# Editing a nanobody against a MobA-like NTP transferase domain

The target is a MobA-like NTP transferase domain-containing protein from Bacillota, and the sequence used here may be just one domain of it. The site is a surface of helices, strands and loops that mixes aromatic, polar and charged side chains.

Target sequence: MDIALIYMASGRGRRFGSNKLLYALNGRPLYQYGFIQLQEAARLLHRQEDMCCRLWVVSPYEEILDWCRKQGACVQKNSQAAEGMAASVRLGTACAGTAGAYAFFAADQPFIQGQTIVFFLRGFIRSGRSLGCMACGPRKGNPAIFLARYRPKLLALQGDTGGRQILRDHSEEVWYFSAAAEELQDIDTREDLKQALKML

Starting nanobody (VHH): EVQLVESGGGLVQPGGSLRLSCTTSTSLSSFSYLGWYRQAPGKQRELVASINPNDYTIYADSMKGRFTISRDNARNTVFLEMNNLTTEDTAVYYCNAFRRVRRRRFGKYWGQGTQVTVSS

In silico complex, binder last:
Amino acid sequence: MDIALIYMASGRGRRFGSNKLLYALNGRPLYQYGFIQLQEAARLLHRQEDMCCRLWVVSPYEEILDWCRKQGACVQKNSQAAEGMAASVRLGTACAGTAGAYAFFAADQPFIQGQTIVFFLRGFIRSGRSLGCMACGPRKGNPAIFLARYRPKLLALQGDTGGRQILRDHSEEVWYFSAAAEELQDIDTREDLKQALKML
Amino acid sequence: EVQLVESGGGLVQPGGSLRLSCTTSTSLSSFSYLGWYRQAPGKQRELVASINPNDYTIYADSMKGRFTISRDNARNTVFLEMNNLTTEDTAVYYCNAFRRVRRRRFGKYWGQGTQVTVSS
């Protein structure tokens, strides 16, 4: 099965006061942490499972696109990032083209681990379900994966909910992967950055 | 405090076999995954194999078919069976684990390492 891995690096972080994804966490911009882990996951899946995983990065920020392209990822500028999460999902789905599944990852989750991503994607394929996401207790959301039959719904998304709307509308088809809370932690404020630094 | 203790390293001839063990101070189910890395002199640590609580496994390409990772939950131990060893397998082998925690503490743990030397 081929899987489109879509890294959404479009968040602005209004409560952060500037572009949070470019702020350094222990000397490395926030957006790079998850990217490196996702790229490692793609490498492991390709080599071990003979799976074709292509990595796409969606961002309005040229600095992020330039760095990720130099790392070998396909990149796509998102001129409509301010319109909400749905624009990022639509664009990522469109630029990835036809795939067996579409998996979405948030760039503000610096502690996600590549090995966890591999276990998630392999577990999803083995589950026989058409939708999947990582969860910790009642917390659900990205990372999330959608089989190809949901491509029309992904392309039709509007507003700020992104793929979560599809997950809610088809909840009986969702496979949940239990992940550690720290792996799903997102960074929204400068206080979150300070706490994240203590975790390194 | 989580501790990882490796054993089973040593000197072996090319074509030989070794079994590495990593014993943890806590239940194996408290980790999101455990595994083995290795580091040859002057090189970065690289993944050898990993296993999760549901027995899903990951192997680096060069180890697939020669190495097998397994676990014994009753003894809090993860094993690496290494077969058909070559001089290129000479390295320090490290046990590694990633802990699931309820608090905001992120837990990636390493053992002290065990030397594997393949030489005639």

Residues are numbered sequentially along each chain, without an antibody numbering scheme. Every structure and outcome here is a prediction, with no affinity measurement behind it. All edits are to the nanobody, and each mutant is compared with the parent sequence, the best design up to that point.

## S32R

With S32R in CDR1, the modelled interface deteriorates. The edit trades a small hydroxyl side chain for a long, positively charged one. Neither the starting nanobody nor this mutant docks with any confidence, so there are no reliable contacts to explain the difference. S32 stays.

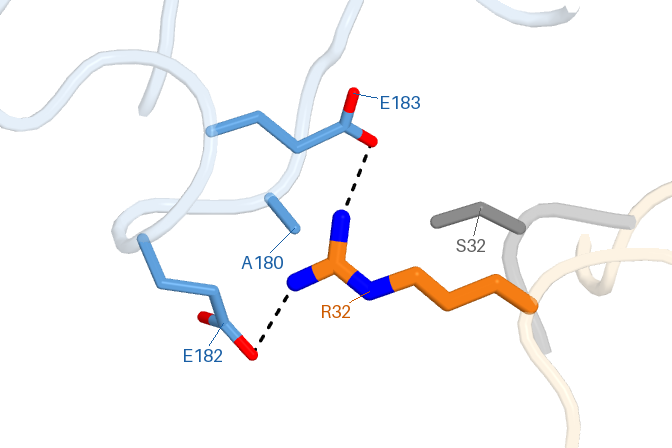
S32R near target A180, E182 and E183, with the old side chain in gray, the new one in orange and target residues in blue. Dashes in these pictures mark polar contacts in a single prediction; the description keeps to bonds found in a majority of the models.

## R100F

R100F, in CDR3, improves the modelled interface dramatically. The parent sequence has no dependable pose, but the mutant settles with F100 against target F111, A180, E182, E183 and M199.

Arginine might seem the natural partner for glutamates. However, this patch also offers an aromatic ring, a methyl group and a methionine, and a rigid, nonpolar ring probably covers those better than a flexible cation. The mutant becomes the parent sequence.

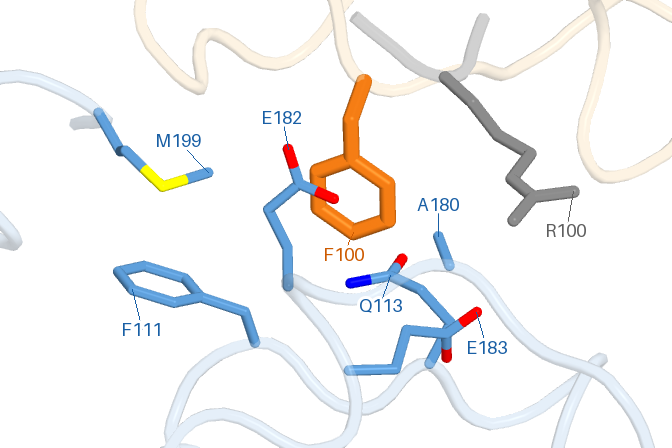
R100F with target F111, Q113, A180, E182, E183 and M199, the old binder laid onto the new pose.

## Y33F

The modelled interface improves with Y33F in CDR1. Tyrosine already rests against target Q115 and F119, and phenylalanine keeps that packing while adding Q113. The only chemical difference is the hydroxyl, so removing it may let the ring fit more closely or avoid burying a polar group. F33 is carried forward.

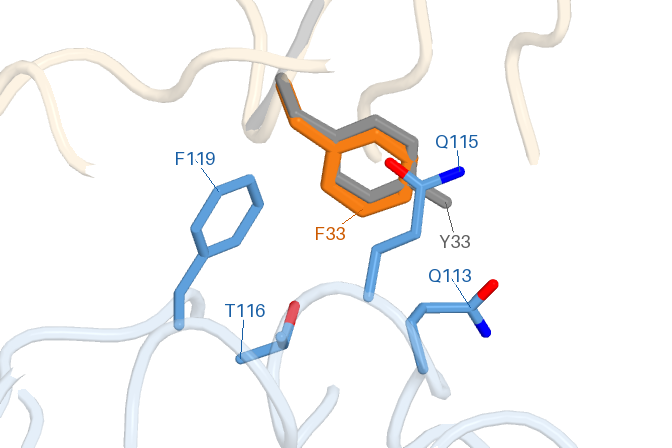
Y33F beside target Q113, Q115, T116 and F119.

## S50V and Y59V

Combining S50V and Y59V in CDR2 makes the modelled interface deteriorate sharply. Nanobody S50 hydrogen-bonds to target Q115, whereas valine can only lean against Q115 and F119. Position 59 has no lasting target contact with either side chain.

The lost hydrogen bond is the likelier cause, although this mutant cannot separate the two edits. Neither is kept.

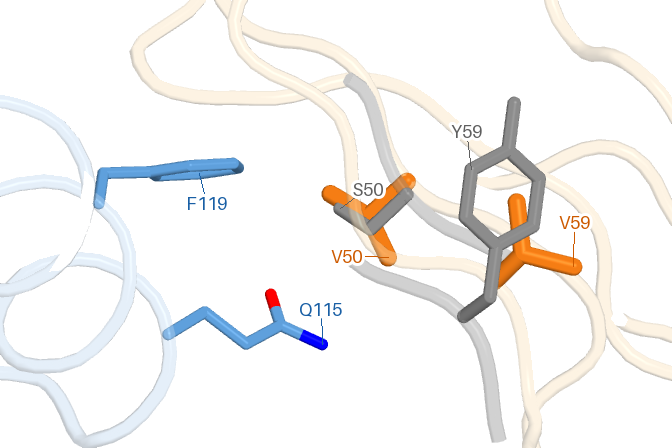
S50V and Y59V, shown with target Q115 and F119.

## S32I, L34V and F106Q

S32I and L34V in CDR1, together with F106Q in CDR3, improve the modelled interface. Serine 32 only grazes target A180 and E183, while isoleucine sits against A180, a reasonable nonpolar pairing. Position 34 makes no consistent contact before or after.

At nanobody position 106, packing against target F111 and M199 gives way to a hydrogen bond between the backbones of Q106 and M199. That bond does not use the glutamine side chain, so it may reflect a shift in the loop. No single edit can take the credit, and all three enter the parent sequence.

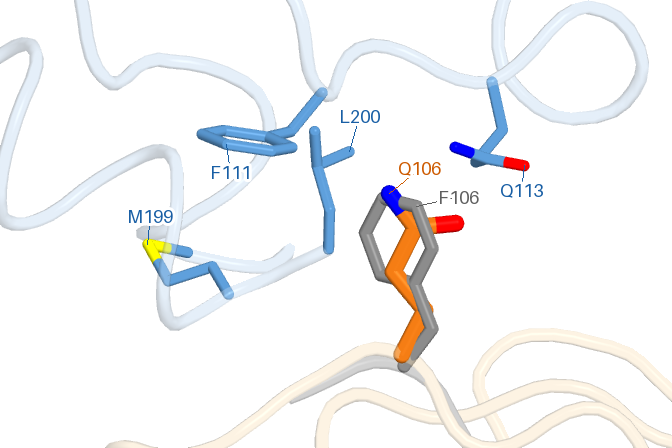
F106Q next to target F111, Q113, M199 and L200.

## I32F and F33L

A large deterioration of the modelled interface follows I32F and F33L in CDR1. F32 reaches beyond target A180 to Q113 and E183, and L33 touches the same Q113, Q115 and F119 as the ring it replaces. Elsewhere, nanobody Q106 gains packing on target F111, but F100 loses E183.

Touching more residues need not mean a better fit. The bulky F32 may crowd F100, or leucine may cover its patch less well than a flat ring. Both edits are dropped.

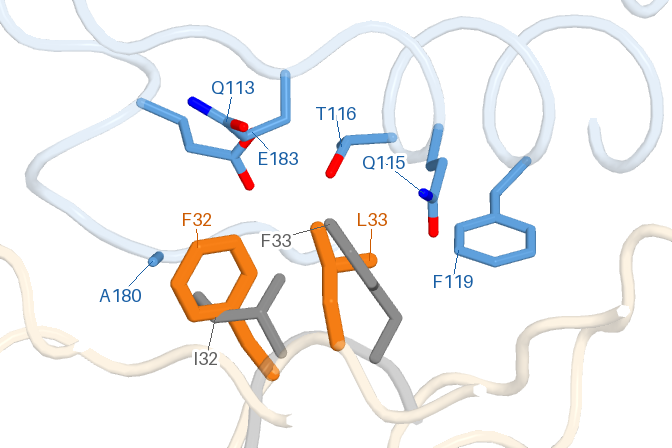
I32F and F33L among target Q113, Q115, T116, F119, A180 and E183.

## S50H and Y59M

The modelled interface deteriorates steeply with the CDR2 pair S50H and Y59M. Histidine presses against target Q115 without making serine's hydrogen bond, and the nanobody's framework residue Y37 loses its own bond to Q115.

There are gains at target Q48, which makes a backbone hydrogen bond with nanobody M59 and packs against K64. They apparently cannot offset the disruption around Q115, where an imidazole may be too bulky. The parent sequence stands.

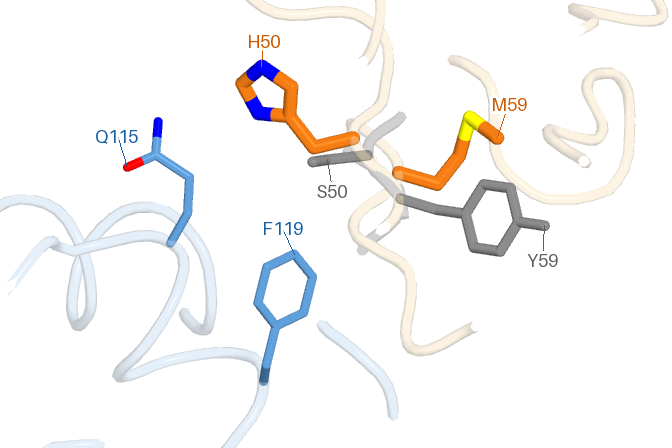
S50H and Y59M, with target Q115 and F119.

## S50D

S50D alone causes a severe deterioration of the modelled interface. Where serine bonds to target Q115, the aspartate mutant has no trustworthy pose at all. Aspartate can accept hydrogen bonds, but burying its charge near a neutral amide and the ring of target F119 is probably costly. Serine is retained.

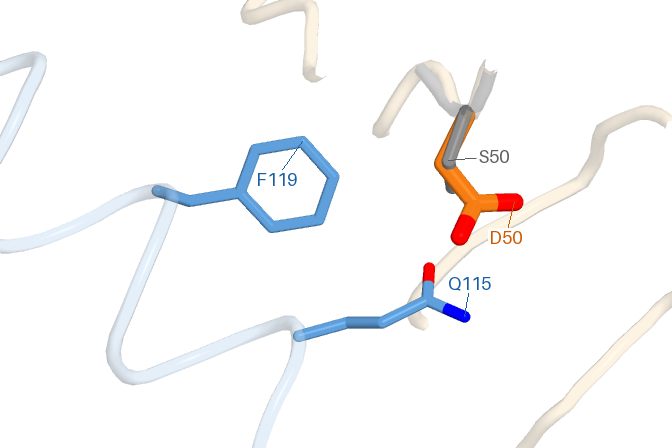
S50D near target Q115 and F119, the mutant laid onto the earlier design's pose.

## S50T and T57A

Under S50T and T57A, both in CDR2, the modelled interface deteriorates greatly. Threonine 50 preserves the hydrogen bond to target Q115 and adds packing on Q115 and F119. Position 57 goes from brushing target F119 and R122 to brushing only F119. Nearby, nanobody Y56 loses target G123, and I58 loses Q115.

Keeping the hydrogen bond is therefore not enough. The extra methyl at 50 may push CDR2 out of place, or T57 may help hold its shape. Neither edit is adopted.

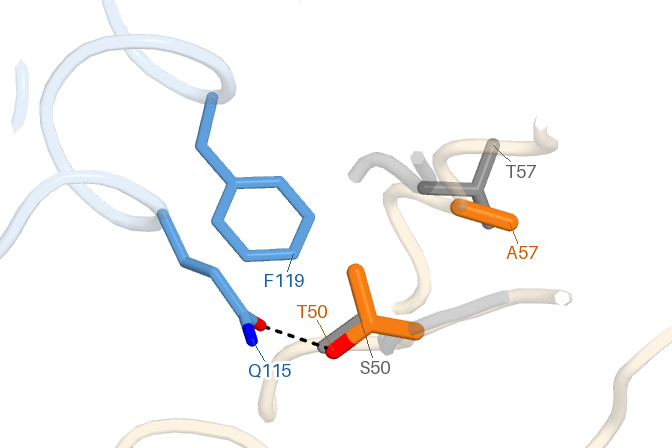
S50T and T57A, drawn with target Q115 and F119.

## D55N

D55N in CDR2 leaves the modelled interface essentially unchanged. Neither aspartate nor asparagine keeps a steady contact with the target, which fits the indifference to losing a charge here. The parent sequence keeps D55.

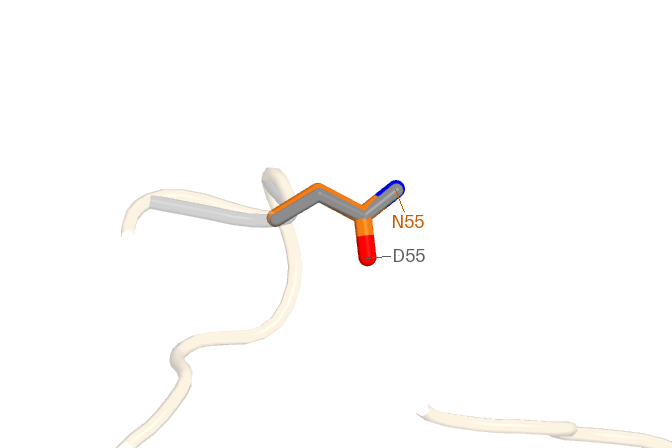
D55N, with no target residue close enough to be drawn.

## I58L

With I58L in CDR2, the modelled interface holds about level. Both side chains lie against target Q115, V118 and F119. They share size and hydrophobicity, and this patch seems to accept either branching pattern. With nothing gained, I58 remains.

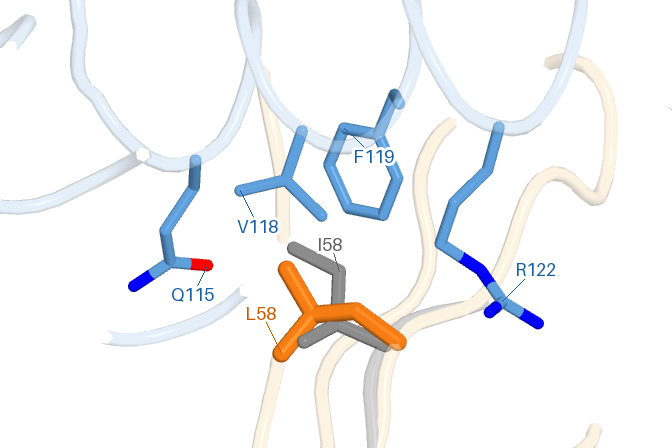
I58L alongside target Q115, V118, F119 and R122.

## I58Q and R105M

I58Q in CDR2 and R105M in CDR3 make the modelled interface deteriorate drastically. In the parent sequence, I58 nestles against target Q115, V118 and F119, while R105 only skims target K198 and M199. The mutant cannot be placed confidently.

Putting a polar amide against valine and phenylalanine is the more obvious suspect, but R105M may contribute. Both are discarded.

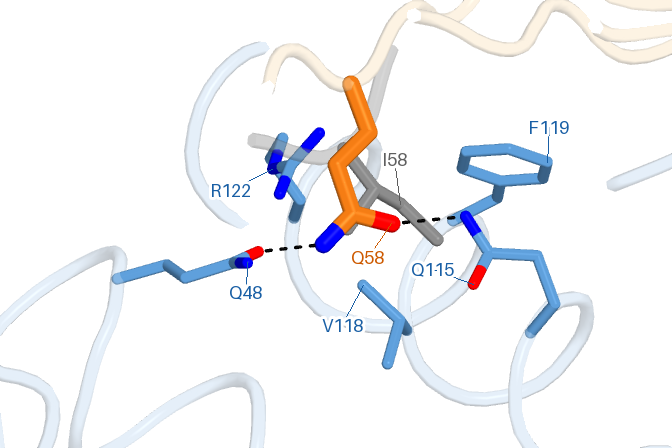
I58Q with target Q48, Q115, V118, F119 and R122.

## I32T, Y56P and F100S

The modelled interface deteriorates heavily with I32T, Y56P and F100S, one edit in each CDR. Beforehand, I32 contacts target A180, Y56 covers F119, G123 and F177, and F100 lies on F111, A180, E182 and E183. Afterwards there is no reliable pose.

The mutant gives up two aromatic rings and a nonpolar contact, and proline also restricts the CDR2 backbone. Any of these could be responsible, and none of the edits is kept.

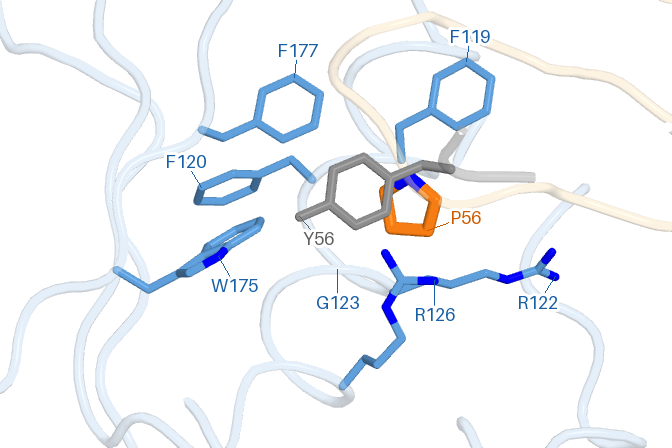
Y56P near target F119, F120, R122, G123, R126, W175 and F177, the mutant laid onto the earlier design's pose.

## F33L, S50Y and I51N

F33L in CDR1, with S50Y and I51N in CDR2, brings a major deterioration of the modelled interface. In the parent sequence, F33 packs against target Q113, Q115 and F119, S50 bonds to Q115, and I51 lightly touches F119. The mutant has no convincing pose.

Tyrosine has a hydroxyl, but holds it much farther from the backbone than serine does and probably lacks the room. The smaller side chain at 33 and the polar one at 51 may add to the loss. The parent sequence is unchanged.

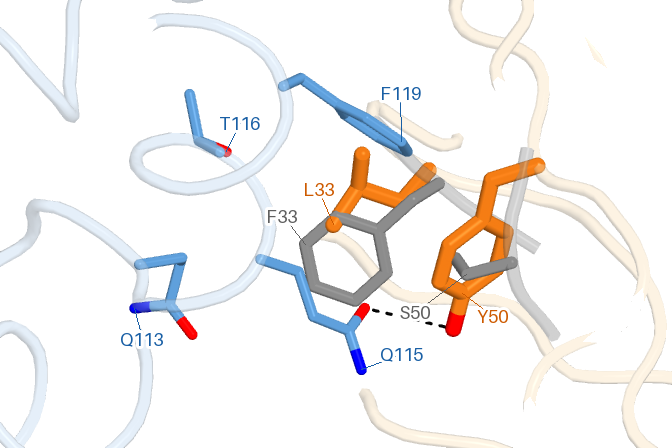
F33L and S50Y beside target Q113, Q115, T116 and F119.

## S50V

On its own, S50V makes the modelled interface deteriorate sharply. Valine packs against target F119, and the hydrogen bond to Q115 is gone. This shows that the edit can do large damage without Y59V. Together with the threonine mutant, it suggests that position 50 needs both a hydroxyl and very little bulk. S50 stays.

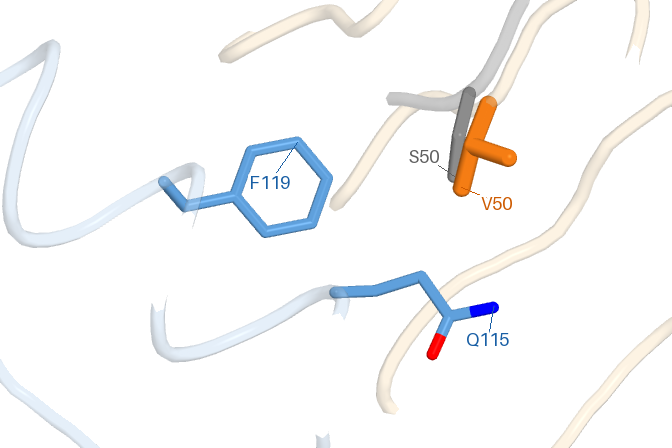
S50V next to target Q115 and F119.

## N54Q and R104G

The modelled interface improves with N54Q in CDR2 and R104G in CDR3. Position 54 goes from grazing target S178 to grazing F177 as well, and position 104 from grazing M199 to grazing E182 as well.

These faint contacts do not explain the gain. Glutamine reaches farther than asparagine, and glycine may let CDR3 relax, but neither edit is tested alone. Both are carried forward.

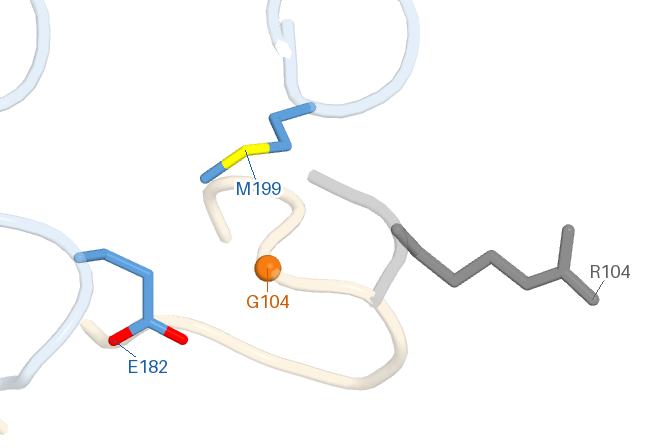
R104G with target E182 and M199, the old binder laid onto the new pose.

## The resulting nanobody

The best design carries S32I, Y33F, L34V, N54Q, R100F, R104G and F106Q. Its modelled interface is greatly improved over the start, and its pose is now predicted with confidence.

Final sequence: EVQLVESGGGLVQPGGSLRLSCTTSTSLSSFIFVGWYRQAPGKQRELVASINPQDYTIYADSMKGRFTISRDNARNTVFLEMNNLTTEDTAVYYCNAFRFVRRGRQGKYWGQGTQVTVSS

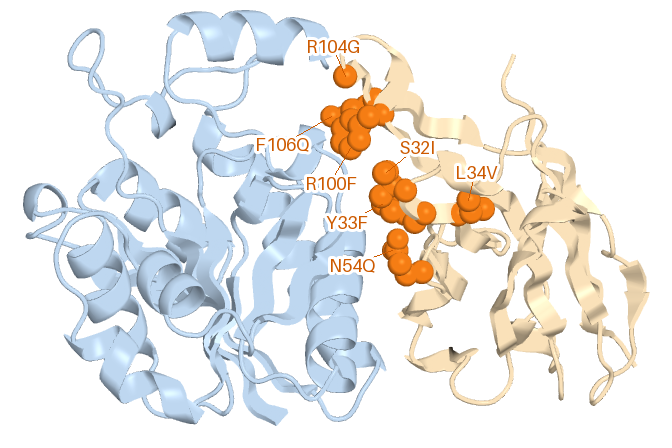
The whole final complex, with the target in pale blue, the nanobody in pale orange and side chains that differ from the start as orange spheres.

## What this target wants from a binder

The predictions favor nonpolar coverage of two patches. One, formed by target F111, A180, E182 and E183, suits phenylalanine at nanobody position 100 far better than arginine. The other centres on target F119. There, phenylalanine beats tyrosine at nanobody position 33, and isoleucine or leucine serves at 58. Nanobody N52 also packs on F119, while Y56 extends from it to target G123, W175 and F177.

Target Q115 is the polar anchor, hydrogen-bonded by nanobody Y37 and S50. The predictions strongly favor serine at 50. Valine and aspartate each do large damage alone, and every mutant with threonine, histidine or tyrosine there also fares much worse, though alongside other edits.

Backbone hydrogen bonds secure the edges, linking nanobody T57 to target R122, Y59 to Q48 and Q106 to M199. Nanobody D61, F98 and R105 add packing on target R47, Q113 and M199, respectively. Position 55 accepts aspartate or asparagine.

Above all, the predictions argue against bulk or charge at nanobody position 50. On the weaker evidence of combined edits, they also discourage a polar side chain at 58, a large ring at 32, and removing the aromatic rings at 33, 56 and 100.